Mutations in a nanobody designed against neocarzinostatin

Neocarzinostatin is a small bacterial protein known for carrying a DNA-damaging enediyne chromophore. The site used here comprised a short helix and nearby strands and loops, with a mix of hydrophobic and charged side chains.

Target sequence: MVPISIIRNRVAKVAVGSAAVLGLAVGFQTPAVAAAPTATVTPSSGLSDGTVVKVAGAGLQAGTAYDVGQCAWVDTGVLACNPADFSSVTADANGSASTSLTVRRSFEGFLFDGTRWGTVDCTTAACQVGLSDAAGNGPEGVAISFN

Starting nanobody: QVQLVETGGGLVQPGGSLRLSCTASGFLFAFFDMNWVRQAPGKGLEWLSGIEKVDQNAYYADSVKGRFTISRDNAKNTLYLQMNSLQPDDTAVYFCAKSRPTRDPDFGNLDDLDYWGQGTQVTVSS

Structure prediction before any mutation:
């Protein structure tokens, strides 16, 4: 699950790093803080409708399937997504994943409860691409922009 | 955690009807294609029906066309299977299953199903 879940998980993932920094563990110099999972989208700007982008994740949970998709902020705290073009990828043993996704300049957007929002125009709306496991965990979404 | 819980199974006479429900949690139900699959005693898994997430188009195996109807209520995170004209060879454990997203969905391909419920028993006997 990609859209709403990705956003909820951003908040949870931000909290992880803080606790590790304070640790006066054996050998305090901080065990390497497990980096929050990250995503990249290439290219992420100058896109045309129907462009196929590479979506890559790092720091993912190994062996976990992630759904990959495009969403947009359509109101304060409201994310509308394009489930018609979702893709899927499983993180490898190193927590890495890479797949492709077709992105749309305009799409029929849906809220996480299935409610149809309407047409989303990514030339004016804040569109992003992200990865999410079925429980909604995943890296922060990556902003994308269209010509 | 993804959970799918089937209910509504039971004992029914030939020619009877049952309605199965599958309550979903732990994922955005409305964003995924959903499926019913069954396993009769001593047999393999048989895909029965699927329903699309957005347009809610329904698809059926030939063995159940005209007798079974799949539907979903996205507001309640619930998938349904209305089963009519049941016969003894419909006796099976019935599973609800979630499709993984794919660019080219192929309803009927069990390899596309990533999470399954525990199943509910349906027994049709005279």
């Amino acid at each position: 699950m990609v859209p709403i879940s990705i956003i909820r998980n951003r908040v949870a993932k931000v909290a992880v790093g803080s606790a590790a920094v304070l640790g006066l563990a054996v050998g305090f110099q901080t065990p390497a803080v497990a980096a929050a999972p990250t995503a990249t989208v290439t290219p992420s700007s100058g896109l045309s409708d129907g462009t196929v982008v590479k979506v890559a994740g790092a720091g993912l949970q190994a062996g976990t399937a992630y759904d990959v998709g495009q969403c947009a902020w359509v109101d304060t705290g409201v994310l509308a997504c394009n489930p018609a073009d979702f893709s899927s990828v499983t993180a490898d043993a190193n927590g890495s994943a890479s797949t492709s996704l077709t992105v749309r300049r305009s799409f029929e957007g849906f809220l996480f409860d299935g409610t149809r929002w309407g047409t989303v125009d990514c030339t004016t709306a804040a569109c992003q691409v992200g990865l999410s496991d079925a429980a909604g965990n995943g890296p922060e979404g990556v902003a994308i922009s269209f010509n | 955690q993804v959970q799918l819980v089937e209910t509504g199974g039971g004992l029914v006479q030939p020619g009877g009807s049952l309605r199965l429900s599958c309550t979903a949690s732990g994922f955005l139900f409305a964003f995924f294609d959903m499926n019913w699959v069954r396993q009769a005693p001593g047999k393999g898994l048989e895909w029965l029906s699927g329903i699309e997430k957005v347009d809610q188009n329904a698809y059926y195996a030939d063995s159940v066309k005209g007798r079974f109807t799949i539907s979903r209520d996205n507001a309640k995170n619930t998938l349904y299977l209305q089963m009519n004209s049941l016969q003894p060879d419909d006796t099976a454990v019935y599973f609800c299953a979630k499709s993984r997203p794919t660019r080219d969905p192929d309803f009927g391909n069990l390899d596309d199903l990533d999470y399954w419920g525990q199943g509910t028993q349906v027994t049709v006997s005279s």

Nothing here was measured; every structure and every effect on binding is a prediction. Numbering runs sequentially along each chain and follows no antibody scheme. Each variant was made from the running best and compared with it.

The first variant carried p.Thr102Ser in CDR3, and predicted affinity rose. Threonine had made no steady contact, while serine just grazed target Phe86. The pose also shifted, so that faint contact may not explain the gain. This became the running best.

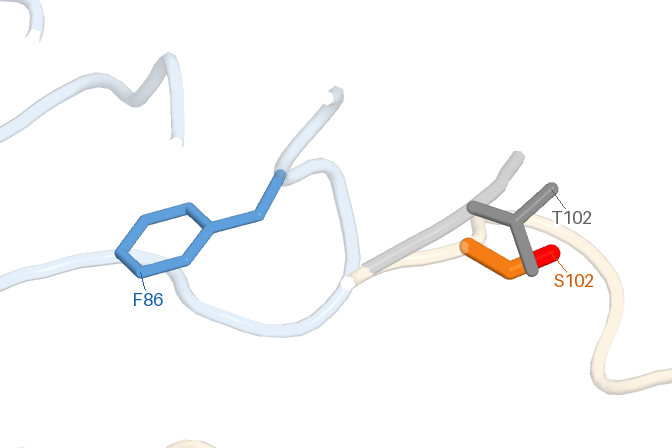
The p.Thr102Ser mutation near target Phe86, with the old side chain in gray, the new one in orange and the target in blue. Here and below, any dashes link polar atoms that lie close in one sampled model; the text counts only contacts that most of the models share.

With p.Asp112Ala, also in CDR3, computed binding went up. Neither residue held a steady contact with the target, so the contacts offered no explanation, although removing the negative charge came with a shift in pose. The mutation was kept.

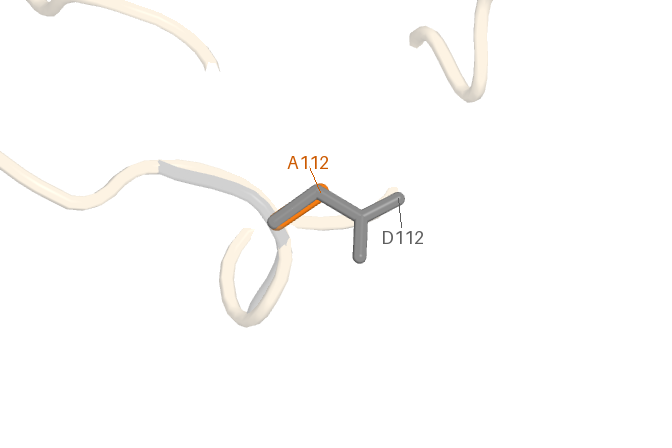
The p.Asp112Ala mutation, with the old binder laid onto the new pose and no target residue near enough to draw.

Next came p.Tyr115Leu in CDR3, and predicted affinity fell. Tyrosine had brushed target Thr90, whereas leucine found no steady partner and the pose moved. The ring may have helped position the loop. Tyr115 stayed.

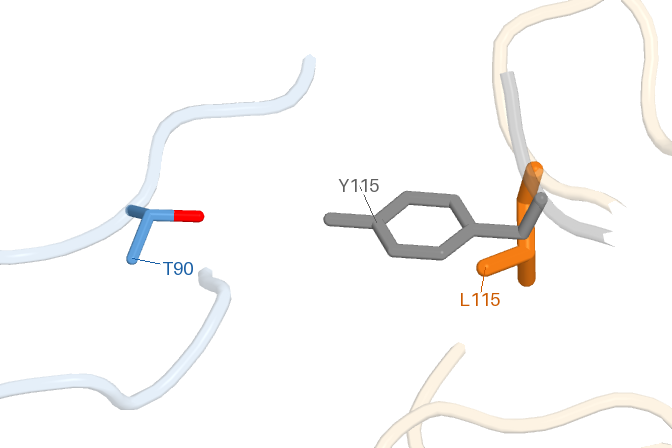
The p.Tyr115Leu mutation beside target Thr90.

In CDR1, p.Phe31Ile sent computed binding sharply down. Phenylalanine had nestled against target Cys81, Pro83, Phe86, Phe110, Leu111 and Phe112, a broad hydrophobic patch. With isoleucine, the nanobody could not be placed reliably on the target. A shorter, branched side chain probably could not cover the patch as the flat ring had.

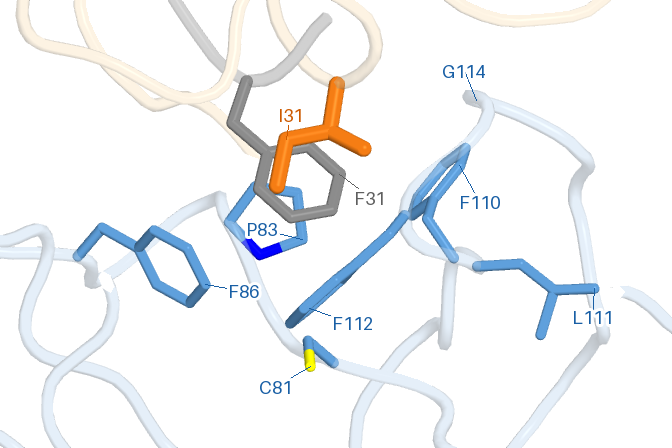
The p.Phe31Ile mutation among target residues including Pro83, Phe86, Phe110 and Phe112.

At the neighboring position, p.Phe32Arg raised predicted affinity. Phenylalanine had rested against target Asp67, setting a nonpolar ring beside a carboxylate. Arginine formed a salt bridge with that aspartate and a hydrogen bond to the backbone of target Ser87, which likely suited this polar spot better. Binder Val54 also gained contact with target Pro83. Arg32 joined Ser102 and Ala112 in the running best.

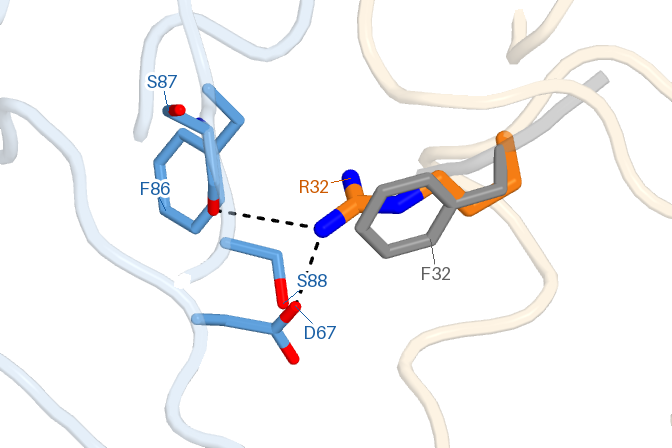
The p.Phe32Arg mutation with target Asp67, Phe86, Ser87 and Ser88.

When the same position received p.Arg32Tyr, computed binding went down. Tyrosine lay against target Asp67 and hydrogen bonded to both it and the Ser87 backbone, but the salt bridge was gone and the pose shifted. This suggested that the positive charge supplied something that neutral hydrogen bonds could not. Arg32 was retained.

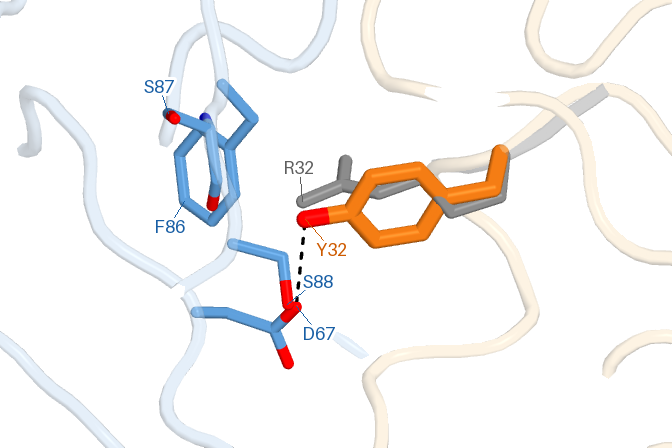
The p.Arg32Tyr mutation with target Asp67, Phe86, Ser87 and Ser88, the old binder laid onto the new pose.

The variant with p.Phe31Leu showed a large fall in predicted affinity. Leucine still reached target Pro83, Phe86 and Phe112, but no longer Cys81, Phe110 or Leu111. Binder Leu28, Arg32 and Val54 traded some of their contacts too, with Arg32 losing its backbone hydrogen bond. Together with the isoleucine result, this implied that the patch called for the size and shape of the ring as well as its hydrophobicity.

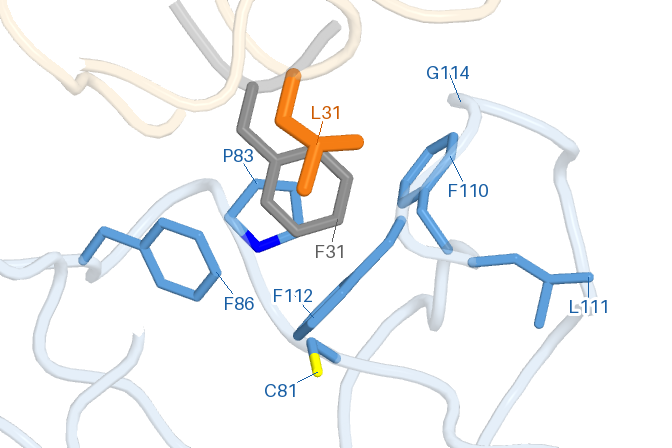
The p.Phe31Leu mutation with target residues including Cys81, Pro83, Phe86, Phe110, Leu111 and Phe112.

Back in CDR3, p.Arg103Phe took computed binding far down. Arginine had leaned on target Ala84 and formed a salt bridge with Asp85, despite the like charge of target Arg104 nearby. Phenylalanine only skimmed Ala84. Binder Pro101 picked up contact with target Ser88, but Arg32 lost its hydrogen bond to target Ser87. The missing charge pair was the likeliest cause.

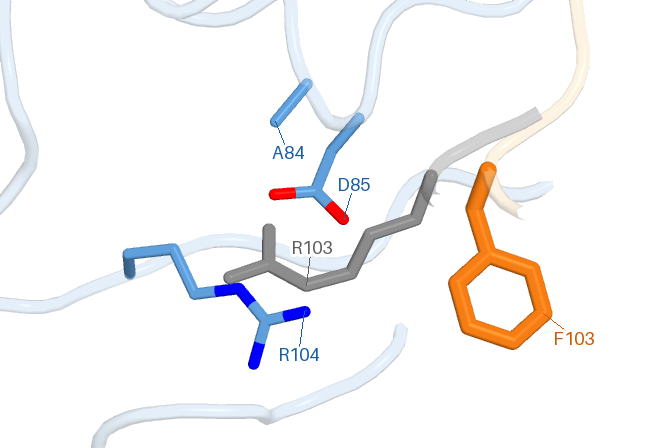
The p.Arg103Phe mutation facing target Ala84, Asp85 and Arg104.

The CDR2 mutation p.Lys53Ile made predicted affinity fall steeply. Isoleucine touched target Pro83 as lysine had, but the pose changed. Binder Leu28 came away from target Phe86 and Phe112, and the backbone hydrogen bond made by Arg32 disappeared. The branched side chain may have altered how the nanobody sat, at a cost to CDR1.

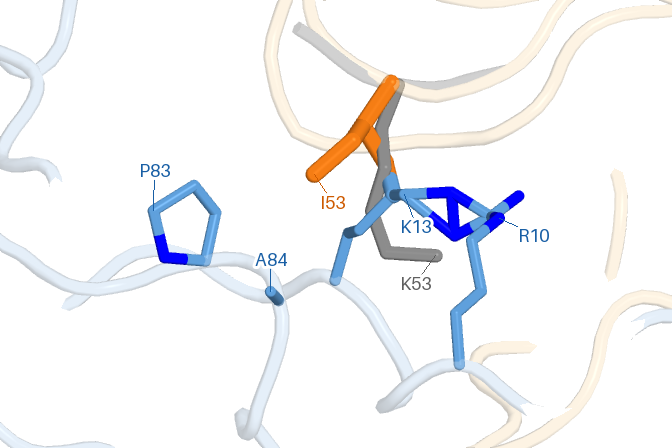
The p.Lys53Ile mutation with target Arg10, Lys13, Pro83 and Ala84, the old binder laid onto the new pose.

With p.Lys53Ser, computed binding went down. Serine gave up the contact with target Pro83 and made no steady replacement. It was presumably too short to stand in for the hydrocarbon stem of lysine against the proline ring.

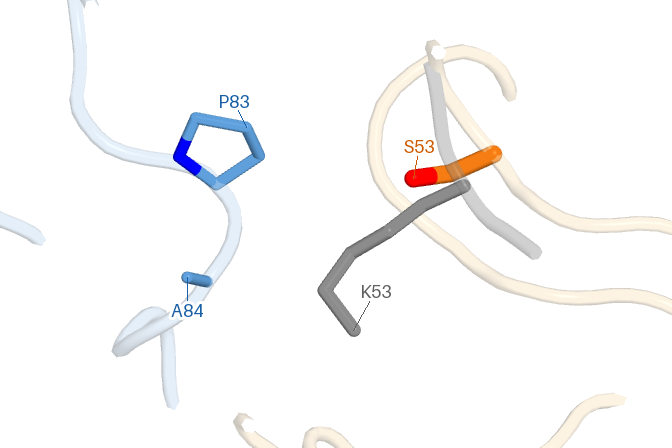
The p.Lys53Ser mutation near target Pro83 and Ala84.

One residue along in CDR2, p.Val54His lowered predicted affinity by a wide margin. Histidine met target Pro83 and Phe110, just as valine had, while binder Arg32 lost its hydrogen bond to target Ser87. A larger, more polar ring may have fitted this hydrophobic surface poorly, though the contacts did not fully explain the size of the drop.

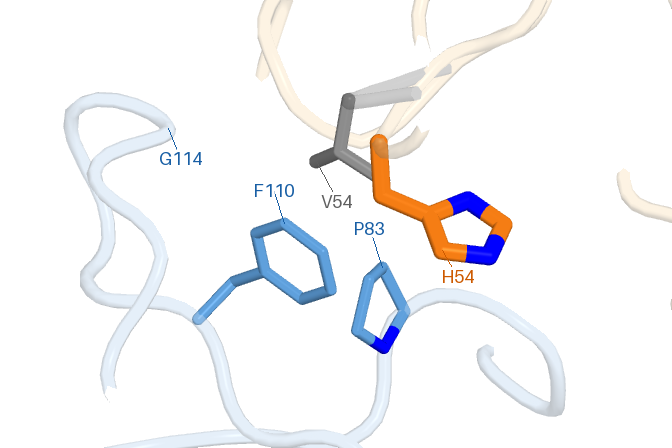
The p.Val54His mutation with target Pro83, Phe110 and Gly114.

For p.Lys53Met, computed binding went down. Methionine kept the contact with target Pro83 and added Ala84, yet the hydrogen bond from binder Arg32 to target Ser87 was lost. Since branched, small and long neutral residues all trailed lysine, its charge may have mattered, although it showed no salt bridge.

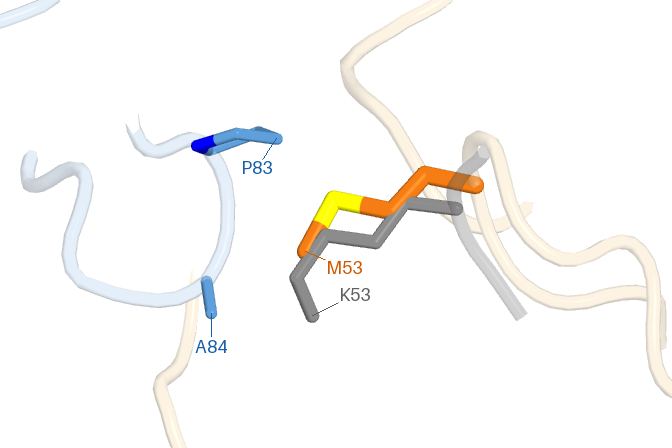
The p.Lys53Met mutation beside target Pro83 and Ala84.

Another variant introduced p.Arg103Asn, and predicted affinity fell heavily. Asparagine made only glancing contact with target Ala84 and Asp85, and binder Arg32 again let go of the target backbone. Polarity alone apparently could not replace the reach and charge behind the salt bridge to Asp85.

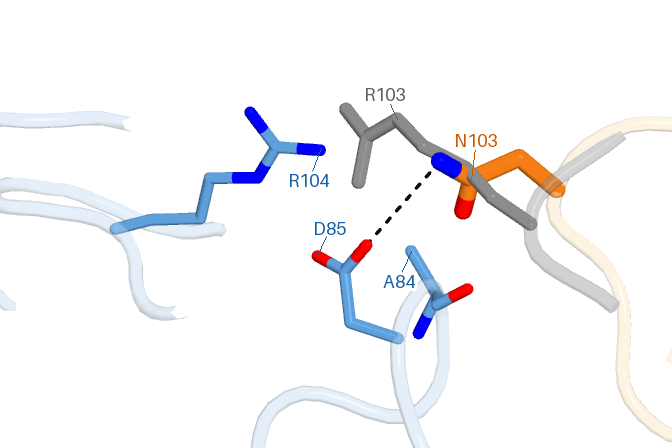
The p.Arg103Asn mutation with target Ala84, Asp85 and Arg104.

Elsewhere in CDR3, p.Pro101Arg brought computed binding down. Proline had sat against target Ser87. Arginine lay along target Asp85, Phe86 and Ser87 and hydrogen bonded to the backbone of Asp85 and Phe86, so the contacts alone did not account for the result. Proline may have stiffened the loop in a shape worth more than the added interactions.

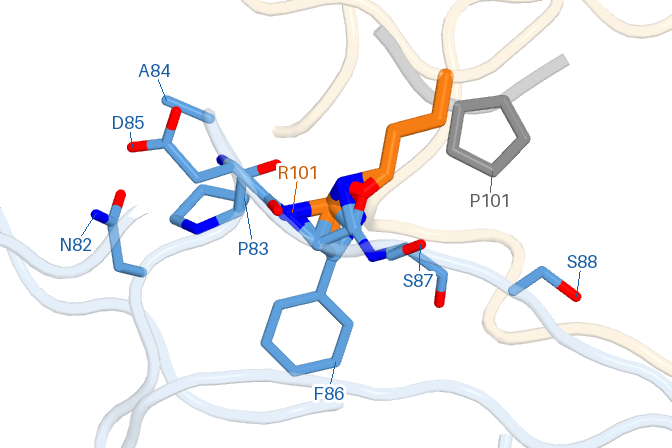
The p.Pro101Arg mutation alongside the target stretch from Asn82 to Ser88.

With p.Arg103Met, predicted affinity fell a long way. Methionine only brushed target Ala84, Asp85 and Arg104, with no charge to pair with the aspartate. Binder Leu28 also lost target Phe86, Arg32 lost its backbone hydrogen bond, and binder Asp55 lost a salt bridge to target Arg116. Length without charge seemed insufficient, and Arg103 may have steadied the wider interface.

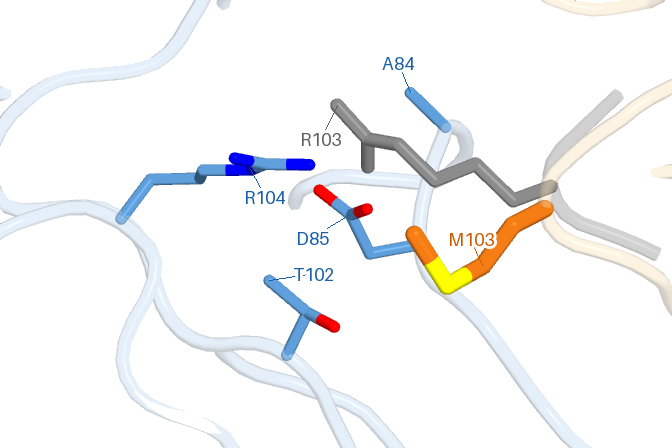
The p.Arg103Met mutation with target Ala84, Asp85, Thr102 and Arg104, the old binder laid onto the new pose.

The best design overall combined p.Thr102Ser, p.Asp112Ala and p.Phe32Arg. Its predicted affinity was far above that of the start, and its interface was modelled with moderate confidence.

Final nanobody: QVQLVETGGGLVQPGGSLRLSCTASGFLFAFRDMNWVRQAPGKGLEWLSGIEKVDQNAYYADSVKGRFTISRDNAKNTLYLQMNSLQPDDTAVYFCAKSRPSRDPDFGNLDALDYWGQGTQVTVSS

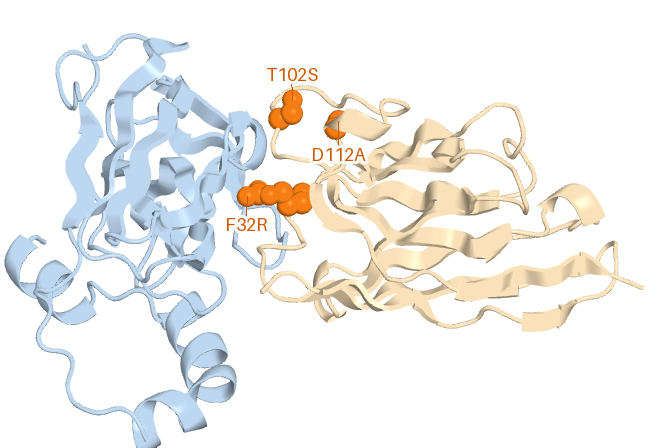
The whole final complex, with the target in pale blue, the binder in pale orange and the side chains that differ from the start as orange spheres.

Taken together, the predictions favored an aromatic anchor supported by charge pairs. Binder Phe31 covered the hydrophobic patch around target Phe86, Phe110 and Phe112, flanked by binder Leu28 and a compact, nonpolar Val54. Arginines at binder positions 32 and 103 paired with target Asp67 and Asp85, while binder Asp55, which was never varied, paired with target Arg116. The predictions also preferred Lys53, Pro101, Ser102, Ala112 and Tyr115 in the binder, for reasons less evident from the contacts. They argued against aliphatic replacements for Phe31, neutral residues at 32, 53 or 103, a bulky polar ring at 54, and trading Pro101 for arginine merely to add contacts.